# Fitting two helices to the glucose transporter subunit IIA

A binder for this site has to cover oily and polar surface at once. On PTS glucose transporter subunit IIA from Bacillota, a patch of valines, leucines and phenylalanines lies beside two histidines, with charged side chains around the edge. Covering the oily parts sheds water favorably, but any polar group buried along the way needs a new partner.

Target sequence: MFQFMKKKIELFTPAKCQVIPIHEVEDAVFSQKVVGDGCAILPYEDMICSPVNGEVTLVFRTNHAIGIKSVEGIELLIHIGIDTVELKGEGFENQVKLGDQVKVGTPLSKIDRAFIKEQGKSLQTPIVITNDYHVVQVEKGEKNVGALMMKVVKN

The starting minibinder has 83 residues and meets this surface with two helices.

Starting sequence: SEEEEEREAVALRMALVLAFRIISYILKNEDKGEIDIELLKSAINFMEELLEAVEEAGDDEAAKYLKDLIDGLNEYLEEVEKR

Structure prediction before any mutation:
Amino acid sequence: MFQFMKKKIELFTPAKCQVIPIHEVEDAVFSQKVVGDGCAILPYEDMICSPVNGEVTLVFRTNHAIGIKSVEGIELLIHIGIDTVELKGEGFENQVKLGDQVKVGTPLSKIDRAFIKEQGKSLQTPIVITNDYHVVQVEKGEKNVGALMMKVVKN
Amino acid sequence: SEEEEEREAVALRMALVLAFRIISYILKNEDKGEIDIELLKSAINFMEELLEAVEEAGDDEAAKYLKDLIDGLNEYLEEVEKR
């Protein structure tokens, strides 16, 4: 009932990319929102940046996925590519470490998109909310880095 | 250091929370009689990613717990695929 009165929090594209709805992701754990509500991007460039101001709370050993808690309290998981854990870190150059403070546009990972594609992996990059927030708007289509990607409210 | 240990504990908590969410979702779908083999395979793969993160943190007990959950999911997958 009061959702239309809640403050909408804006999240921004981590790269020049295509923004796609989460249900179009080619991995069921993401597309069925088991991990969380969200969207995905298909990056057109190799630098993946933070979509929020906040703190890095998780960096996977293989650097293909990064967790961030925003200043507003949103917990995000950015999972770069599908099945990219299988690359064992090859193609990913980490730009941050656990505990780092980040802003919208702060580099998180430099990825080798050509190598990742050559290994047969999808570049679809789910950006999912893992705590008590949900998406109320997704800005689908082609975007420059730092453009409005989605709007989120507290549950 | 204490800071490093505290950050490792946060990462572990996140991994366990996500693991429980995945398990709960699968069990809820089973209770409805909705068996989605593609989802089960996808969930197992993601759980293995979480296990690798926990193993990197060096928490052997948490890693064993996640491995037991993954083994249970694999056993369930085998049962479903035999039907």
């Amino acid at each position: 009932m009061f959702q239309f009165m809640k403050k909408k929090i804006e999240l921004f594209t981590p790269a020049k990319c295509q923004v796609i709805p989460i249900h179009e992701v080619e991995d069921a754990v993401f597309s069925q929102k088991v991990v969380g509500d969200g969207c995905a991007i298909l990056p057109y460039e190799d630098m993946i940046c933070s979509p929020v101001n906040g703190e890095v709370t998780l960096v996977f050993r293989t650097n293909h996925a990064i967790g961030i808690k925003s200043v507003e309290g949103i917990e995000l998981l950015i999972h770069i590519g599908i099945d990219t854990v299988e690359l064992k870190g090859e193609g990913f150059e980490n730009q941050v470490k656990l505990g780092d403070q980040v802003k919208v546009g702060t580099p998180l990972s430099k990825i080798d998109r050509a190598f990742i594609k050559e290994q047969g992996k999808s570049l679809q990059t789910p950006i999912v909310i893992t705590n008590d927030y949900h998406v109320v708007q997704v800005e689908k289509g082609e975007k420059n880095v730092g453009a409005l990607m989605m709007k989120v409210v507290k549950n | 250091s204490e800071e490093e240990e505290e950050r490792e504990a946060v990462a572990l908590r996140m991994a366990l929370v996500l693991a429980f969410r995945i398990i709960s979702y699968i069990l809820k779908n089973e209770d409805k009689g909705e068996i989605d083999i593609e989802l089960l395979k996808s969930a197992i793969n993601f759980m293995e990613e979480l296990l690798e993160a926990v193993e990197e943190a060096g928490d052997d007990e948490a890693a064993k717990y996640l491995k037991d959950l993954i083994d249970g999911l694999n056993e369930y997958l085998e049962e479903v695929e035999k039907r």

All structures and outcomes here come from computer prediction, and none has been checked by experiment. Each variant makes two swaps in the binder and is compared with the current lead.

## Helix 1 and the target's strands

The first variant puts leucine in place of Arg7 and arginine in place of Met14, and it scores above the starting design. Leu7 rests on the target's Leu98 and Gly99, just as the arginine did. Position 14 changes much more. Methionine only grazed the target's Glu75 and Thr130, whereas arginine hydrogen-bonds to Thr57, Thr130 and the backbone of Leu76, and lies against Leu58, Gly67 and Glu75.

A long side chain tipped with hydrogen-bond donors plausibly suits this cluster of oxygens, though the swaps are not tested separately. Both enter the current lead.

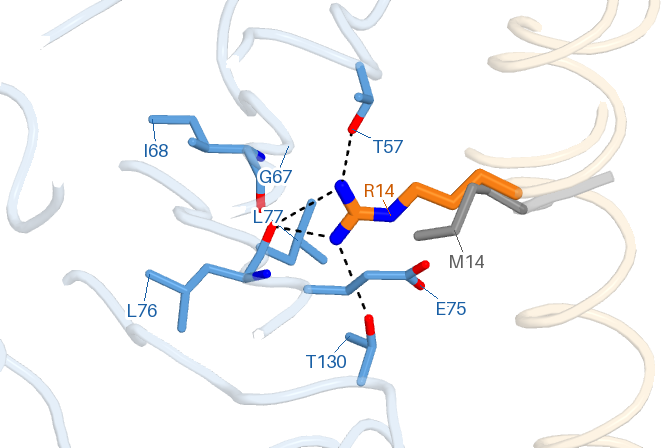
Arginine (new, orange) in place of Met14 (old, gray), with target residues in blue, including Thr57, Glu75, Leu76 and Thr130. Throughout, dashed lines are the polar contacts of just the one model drawn; the description keeps to bonds found in a majority of the models.

## The hydrophobic patch and its borders

With phenylalanine in place of Leu39 and tyrosine in place of Phe46, predicted binding is sharply reduced. Phe46 sat against the target's Phe30, Val35 and Leu77, but tyrosine touches Val29 and His79 instead, perhaps because its hydroxyl is a poor fit among hydrocarbons. Phe39 trades the target's Gln32 for Val29, and the binder's Asp36 and Ser42 each lose a hydrogen bond.

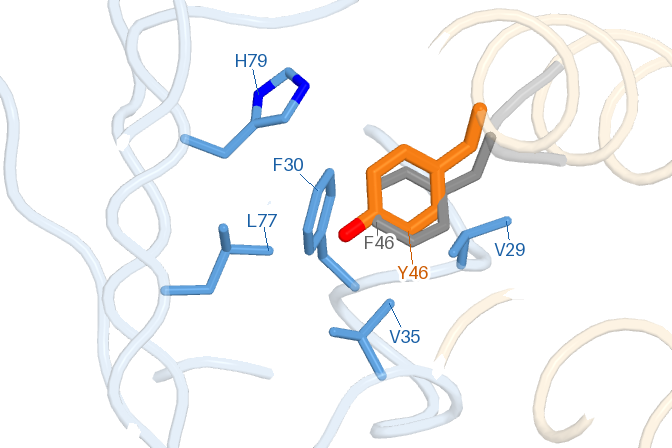
Tyrosine in place of Phe46, with the target's Val29, Phe30, Val35, Leu77 and His79.

Alanine in place of Val10, together with methionine in place of Ile22, scores below the current lead. Position 10 gives up a faint contact with the target's Thr57, while Met22 reaches Val29 and Val34, where isoleucine only brushed Val34. The added contact brings no net gain, and the contacts offer no clear reason why.

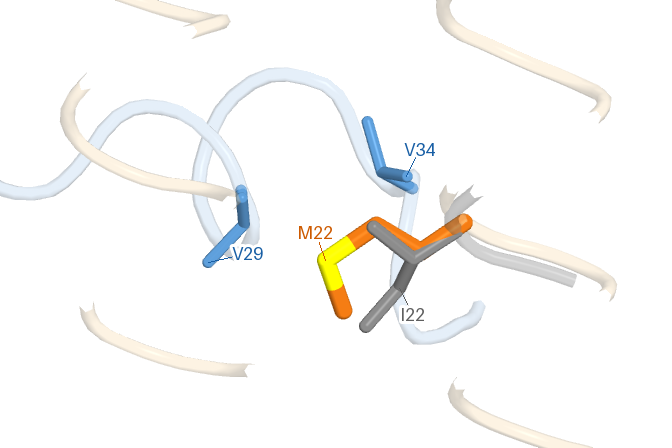
Methionine in place of Ile22, beside the target's Val29 and Val34.

Next come valine in place of Glu38 and glycine in place of Leu50. The variant scores far below the current lead, and the model cannot place it on the target with confidence. Glu38 had only skimmed the target's Ala28, while Leu50 leaned on Phe60. Glycine removes that side chain, and both new residues favor helices less than the old ones, so helix 2 itself may suffer.

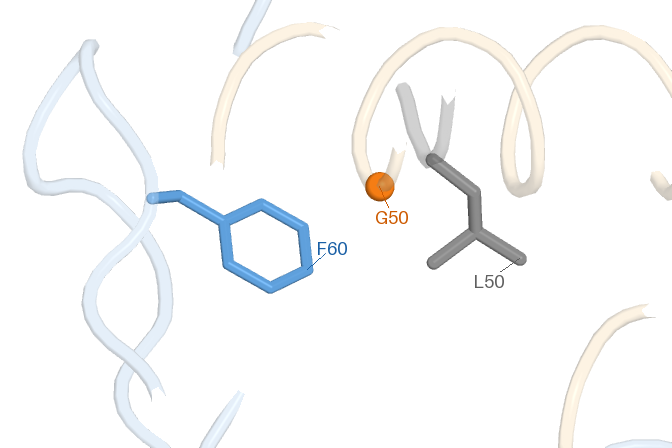
Glycine in place of Leu50, near the target's Phe60.

## The histidine pair

Aspartate in place of Glu8 and methionine in place of Glu49 leave predicted binding essentially unchanged. Either acid at position 8 hardly reaches the target's Leu98. Glu49 hydrogen-bonded to the target's His64 and His79, and methionine lies against both, and against Phe60, without those bonds. Nonpolar contact may compensate, since a buried carboxylate pays heavily for leaving water. The current lead keeps both glutamates.

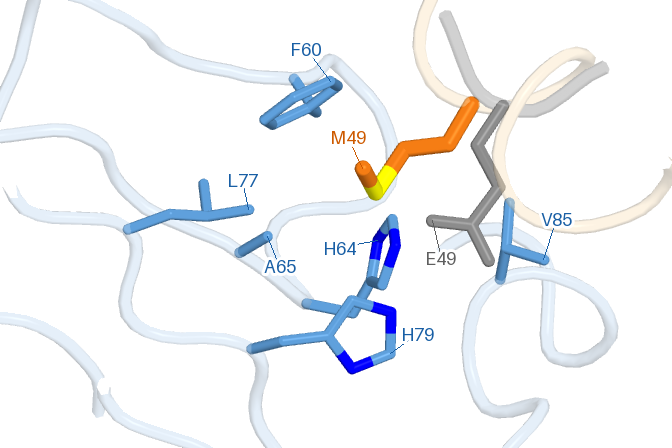
Methionine in place of Glu49, among target residues including Phe60, His64, His79 and Val85.

## Along both helices

Predicted binding is improved by isoleucine in place of Leu18 and aspartate in place of Glu52. The direct contacts do not explain it: Ile18 touches the target's Thr130 as leucine did, and the shorter Asp52 loses a salt bridge to Arg61.

Elsewhere, the binder's Arg13 gains a salt bridge to the target's Glu75 and Phe46 reaches His79, while Arg21 loses its bond to the Thr130 backbone. A small shift in seating may be responsible. Both swaps are carried forward.

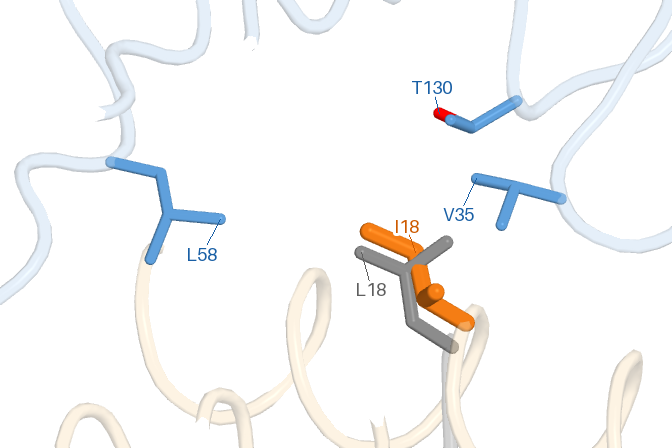
Isoleucine in place of Leu18, with the target's Val35, Leu58 and Thr130.

Tryptophan in place of both Phe46 and Leu50 scores far below the current lead and yields no reliable bound structure. Phe46 had been touching the target's Val29, Phe30, Val35, Phe60, Leu77 and His79, with Leu50 also on Phe60. Two bulky rings one helical turn apart may be more than this space can hold.

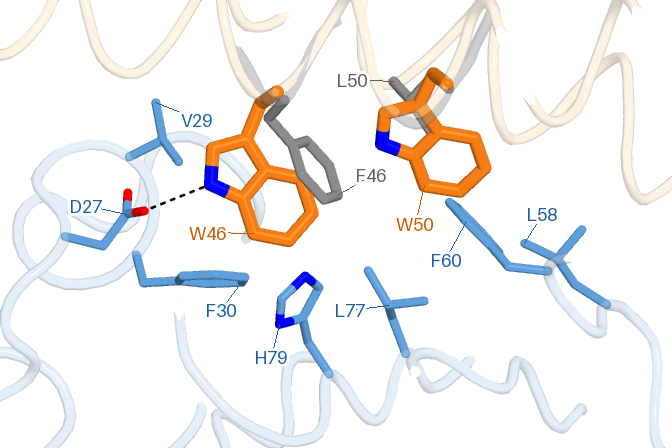
Tryptophans in place of Phe46 and Leu50, with target residues including Phe30, Phe60, Leu77 and His79.

A variant with glutamine in place of Leu39 and asparagine in place of Glu56 has reduced predicted binding. Gln39 hydrogen-bonds to the target's Gln32 but loses leucine's contact with Ala28, and Asn56 rests on Arg61, which glutamate hardly met. On the other helix, the binder's Arg13 and Arg14 both lose salt bridges to the target's Glu75, which may outweigh one new hydrogen bond.

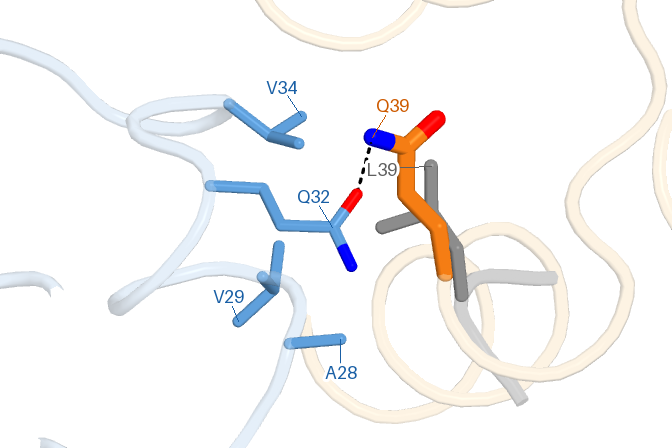
Glutamine in place of Leu39, beside the target's Ala28, Val29, Gln32 and Val34.

## Helix 1, from the target's Leu98 to Val34

Serine in place of Leu7 and alanine in place of Ile22 put the design far below the current lead. Ser7 hydrogen-bonds to the target's Glu55 and still touches Leu98, but loses Gly99. Ala22 scarcely reaches the target's Val34, where isoleucine made proper contact. Both swaps strip carbon from the face of helix 1, and an exposed hydrogen bond is probably poor repayment.

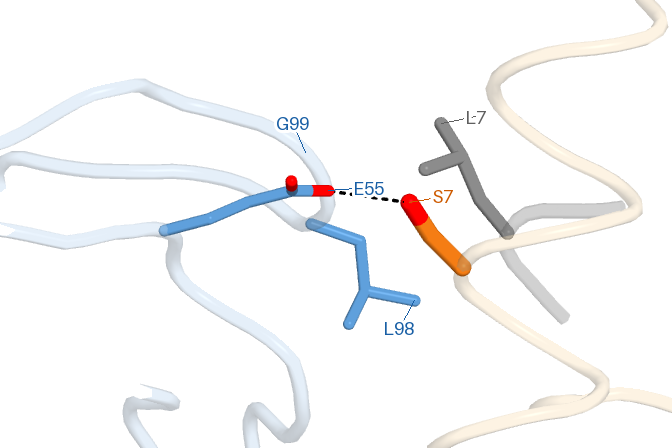
Serine in place of Leu7, with the target's Glu55, Leu98 and Gly99.

With methionine in place of Ile18 and valine in place of Ile22, the design scores above the current lead. Met18 keeps the target's Thr130 and extends to Val35, while the smaller Val22 still covers Val34. The binder's Arg21 also recovers its bond to the Thr130 backbone. These positions are one turn apart, so lengthening one and trimming the other may let them settle together. The pair joins the current lead.

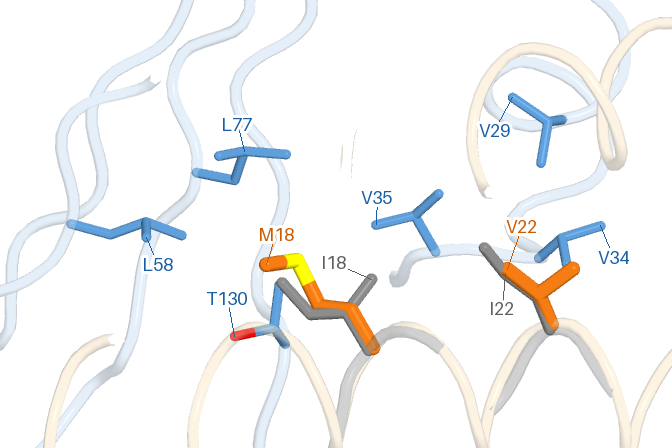
Methionine in place of Ile18 and valine in place of Ile22, near target residues including Val34, Val35 and Thr130.

## Aromatic residues and their neighbors

Predicted binding is greatly reduced by phenylalanine in place of Ala11 and leucine in place of Phe46. Phe11 adds the target's Leu58 to alanine's contact with Leu98. Leu46, however, keeps only Val29 and lets go of Phe30, Val35 and Leu77. Together with the tyrosine and tryptophan variants, this suggests that phenylalanine's shape matters here, although each had a second swap.

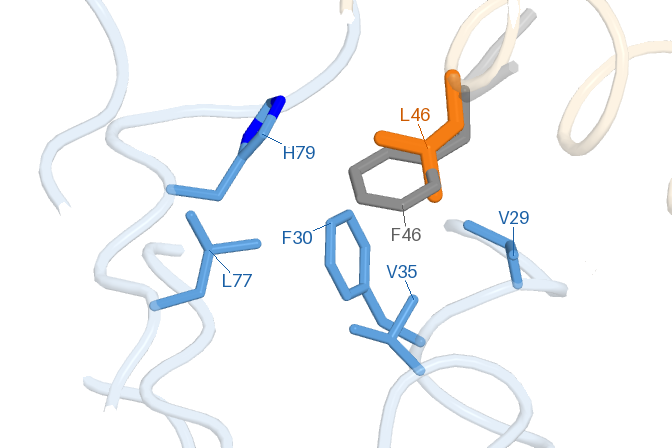
Leucine in place of Phe46, with the target's Val29, Phe30, Val35, Leu77 and His79.

Isoleucine in place of Tyr25 and histidine in place of Glu49 together score below the current lead. Ile25 stays on the target's Val34. His49 keeps glutamate's neighbors and its bond to His79, but not the bond to His64. That alone is an unlikely cause, since methionine lost both bonds without evident cost. The rigid ring may fit poorly, or the cause may lie on helix 1, where Arg21 moves from the target's Thr130 to the backbone of Lys33 and Val34.

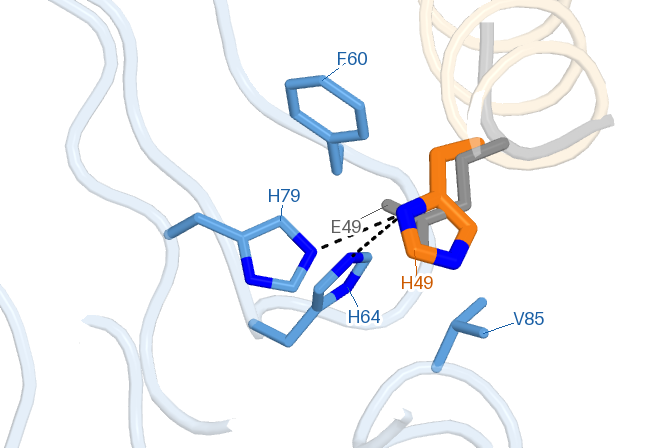
Histidine in place of Glu49, among the target's Phe60, His64, His79 and Val85.

## The rim of the site

Isoleucine in place of Met18, paired with threonine in place of Ala53, scores level with the current lead. Ile18 keeps the target's Thr130 but loses Val35. Thr53 bonds to the backbone of Arg61, where alanine only skimmed Leu58, and the binder's Arg14 loses bonds to Thr57 and the Ile68 backbone. Gains and losses may cancel, and the current lead stays as it is.

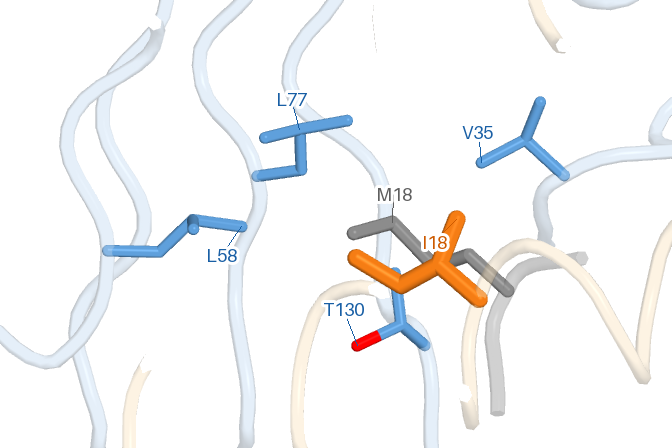
Isoleucine in place of Met18, with the target's Val35, Leu58, Leu77 and Thr130.

Predicted binding holds steady with alanine in place of Ser42 and lysine in place of Asn45. Ala42 still touches the target's Ala28 but cannot make serine's bonds to Asp27 and the Val29 backbone. Lys45 forms a salt bridge with Asp83, which asparagine only approached. One polar link may be replacing others, or all may be worth little in competition with water. Neither swap is kept.

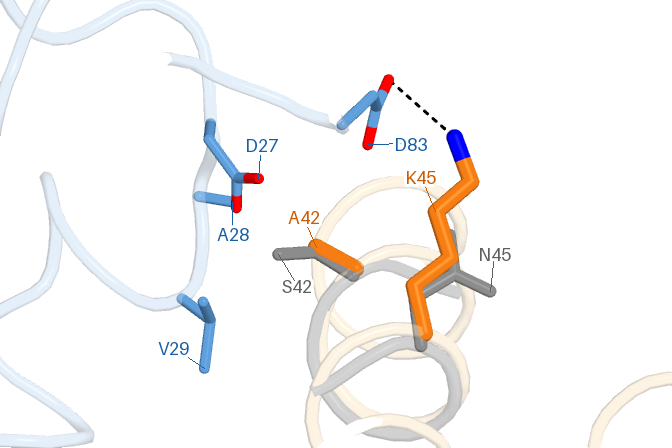
Alanine in place of Ser42 and lysine in place of Asn45, with the target's Asp27, Ala28, Val29 and Asp83.

Arginine in place of Leu7 and serine in place of Glu56 also leave predicted binding about the same, and are set aside. Arg7 covers the target's Leu98 and Gly99 as leucine does, presumably with its hydrocarbon stem, while Ser56 largely loses glutamate's contact with Arg61. This tolerance at position 7 points, indirectly, to Arg14 as the source of the first variant's gain.

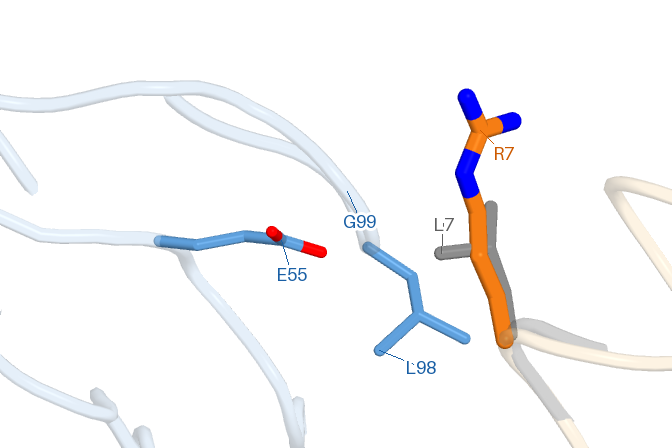
Arginine in place of Leu7, with the target's Glu55, Leu98 and Gly99.

A variant with serine in place of Val17 and tyrosine in place of Glu56 scores about even with the current lead, which stands. Position 17 loses a marginal contact with the target's Thr130, and Tyr56 lies on Arg61 as glutamate did. Neither position appears to be very selective.

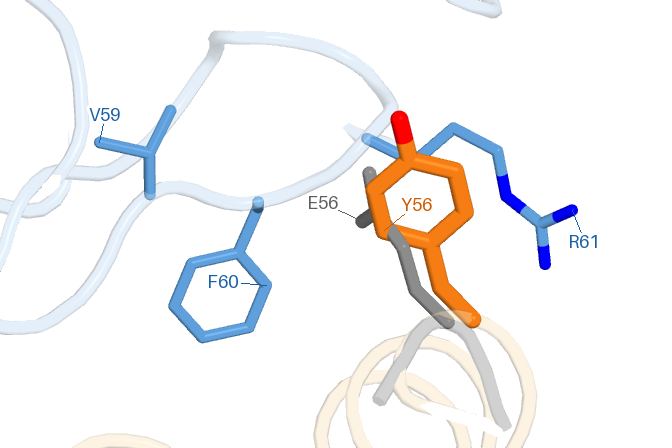
Tyrosine in place of Glu56, beside the target's Val59, Phe60 and Arg61.

## The whole interface

The best design is the one that introduced Met18 and Val22, and it also carries Leu7, Arg14 and Asp52. It scores far above the starting design, with a confidently predicted interface.

Final sequence: SEEEEELEAVALRRALVMAFRVISYILKNEDKGEIDIELLKSAINFMEELLDAVEEAGDDEAAKYLKDLIDGLNEYLEEVEKR

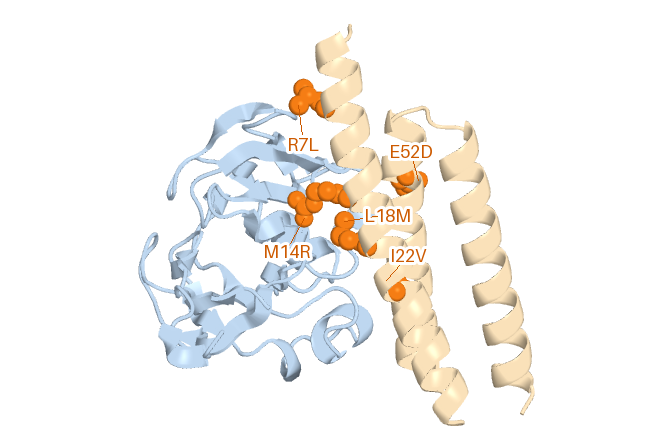
The final complex, with the target in pale blue, the binder in pale orange and the side chains that differ from the start as orange spheres.

Because the swaps came in pairs, preferences at single positions are inferences. On helix 1, the predictions favor arginine at position 14, bonding to the target's Thr57, Thr130, Glu75 and nearby backbone, with the binder's Arg13 and Arg21 adding polar links. They favor leucine or arginine at 7 over the target's Leu98, methionine or isoleucine at 18 against Thr130, and valine or isoleucine at 22 beside Tyr25, both on the target's Val34.

On helix 2, they favor phenylalanine at 46 against the target's Val29, Phe30, Val35 and Leu77, flanked by leucines at 39 and 50. Position 49 takes glutamate or methionine against the histidine pair, while the rim near the target's Arg61 accepts varied side chains.

The predictions argue against replacing the binder's Phe46, putting glycine or tryptophan at 50, or shrinking positions 7 and 22 together to serine and alanine. Above all, they favor keeping the hydrophobic face snugly filled over adding polar bonds at its edge.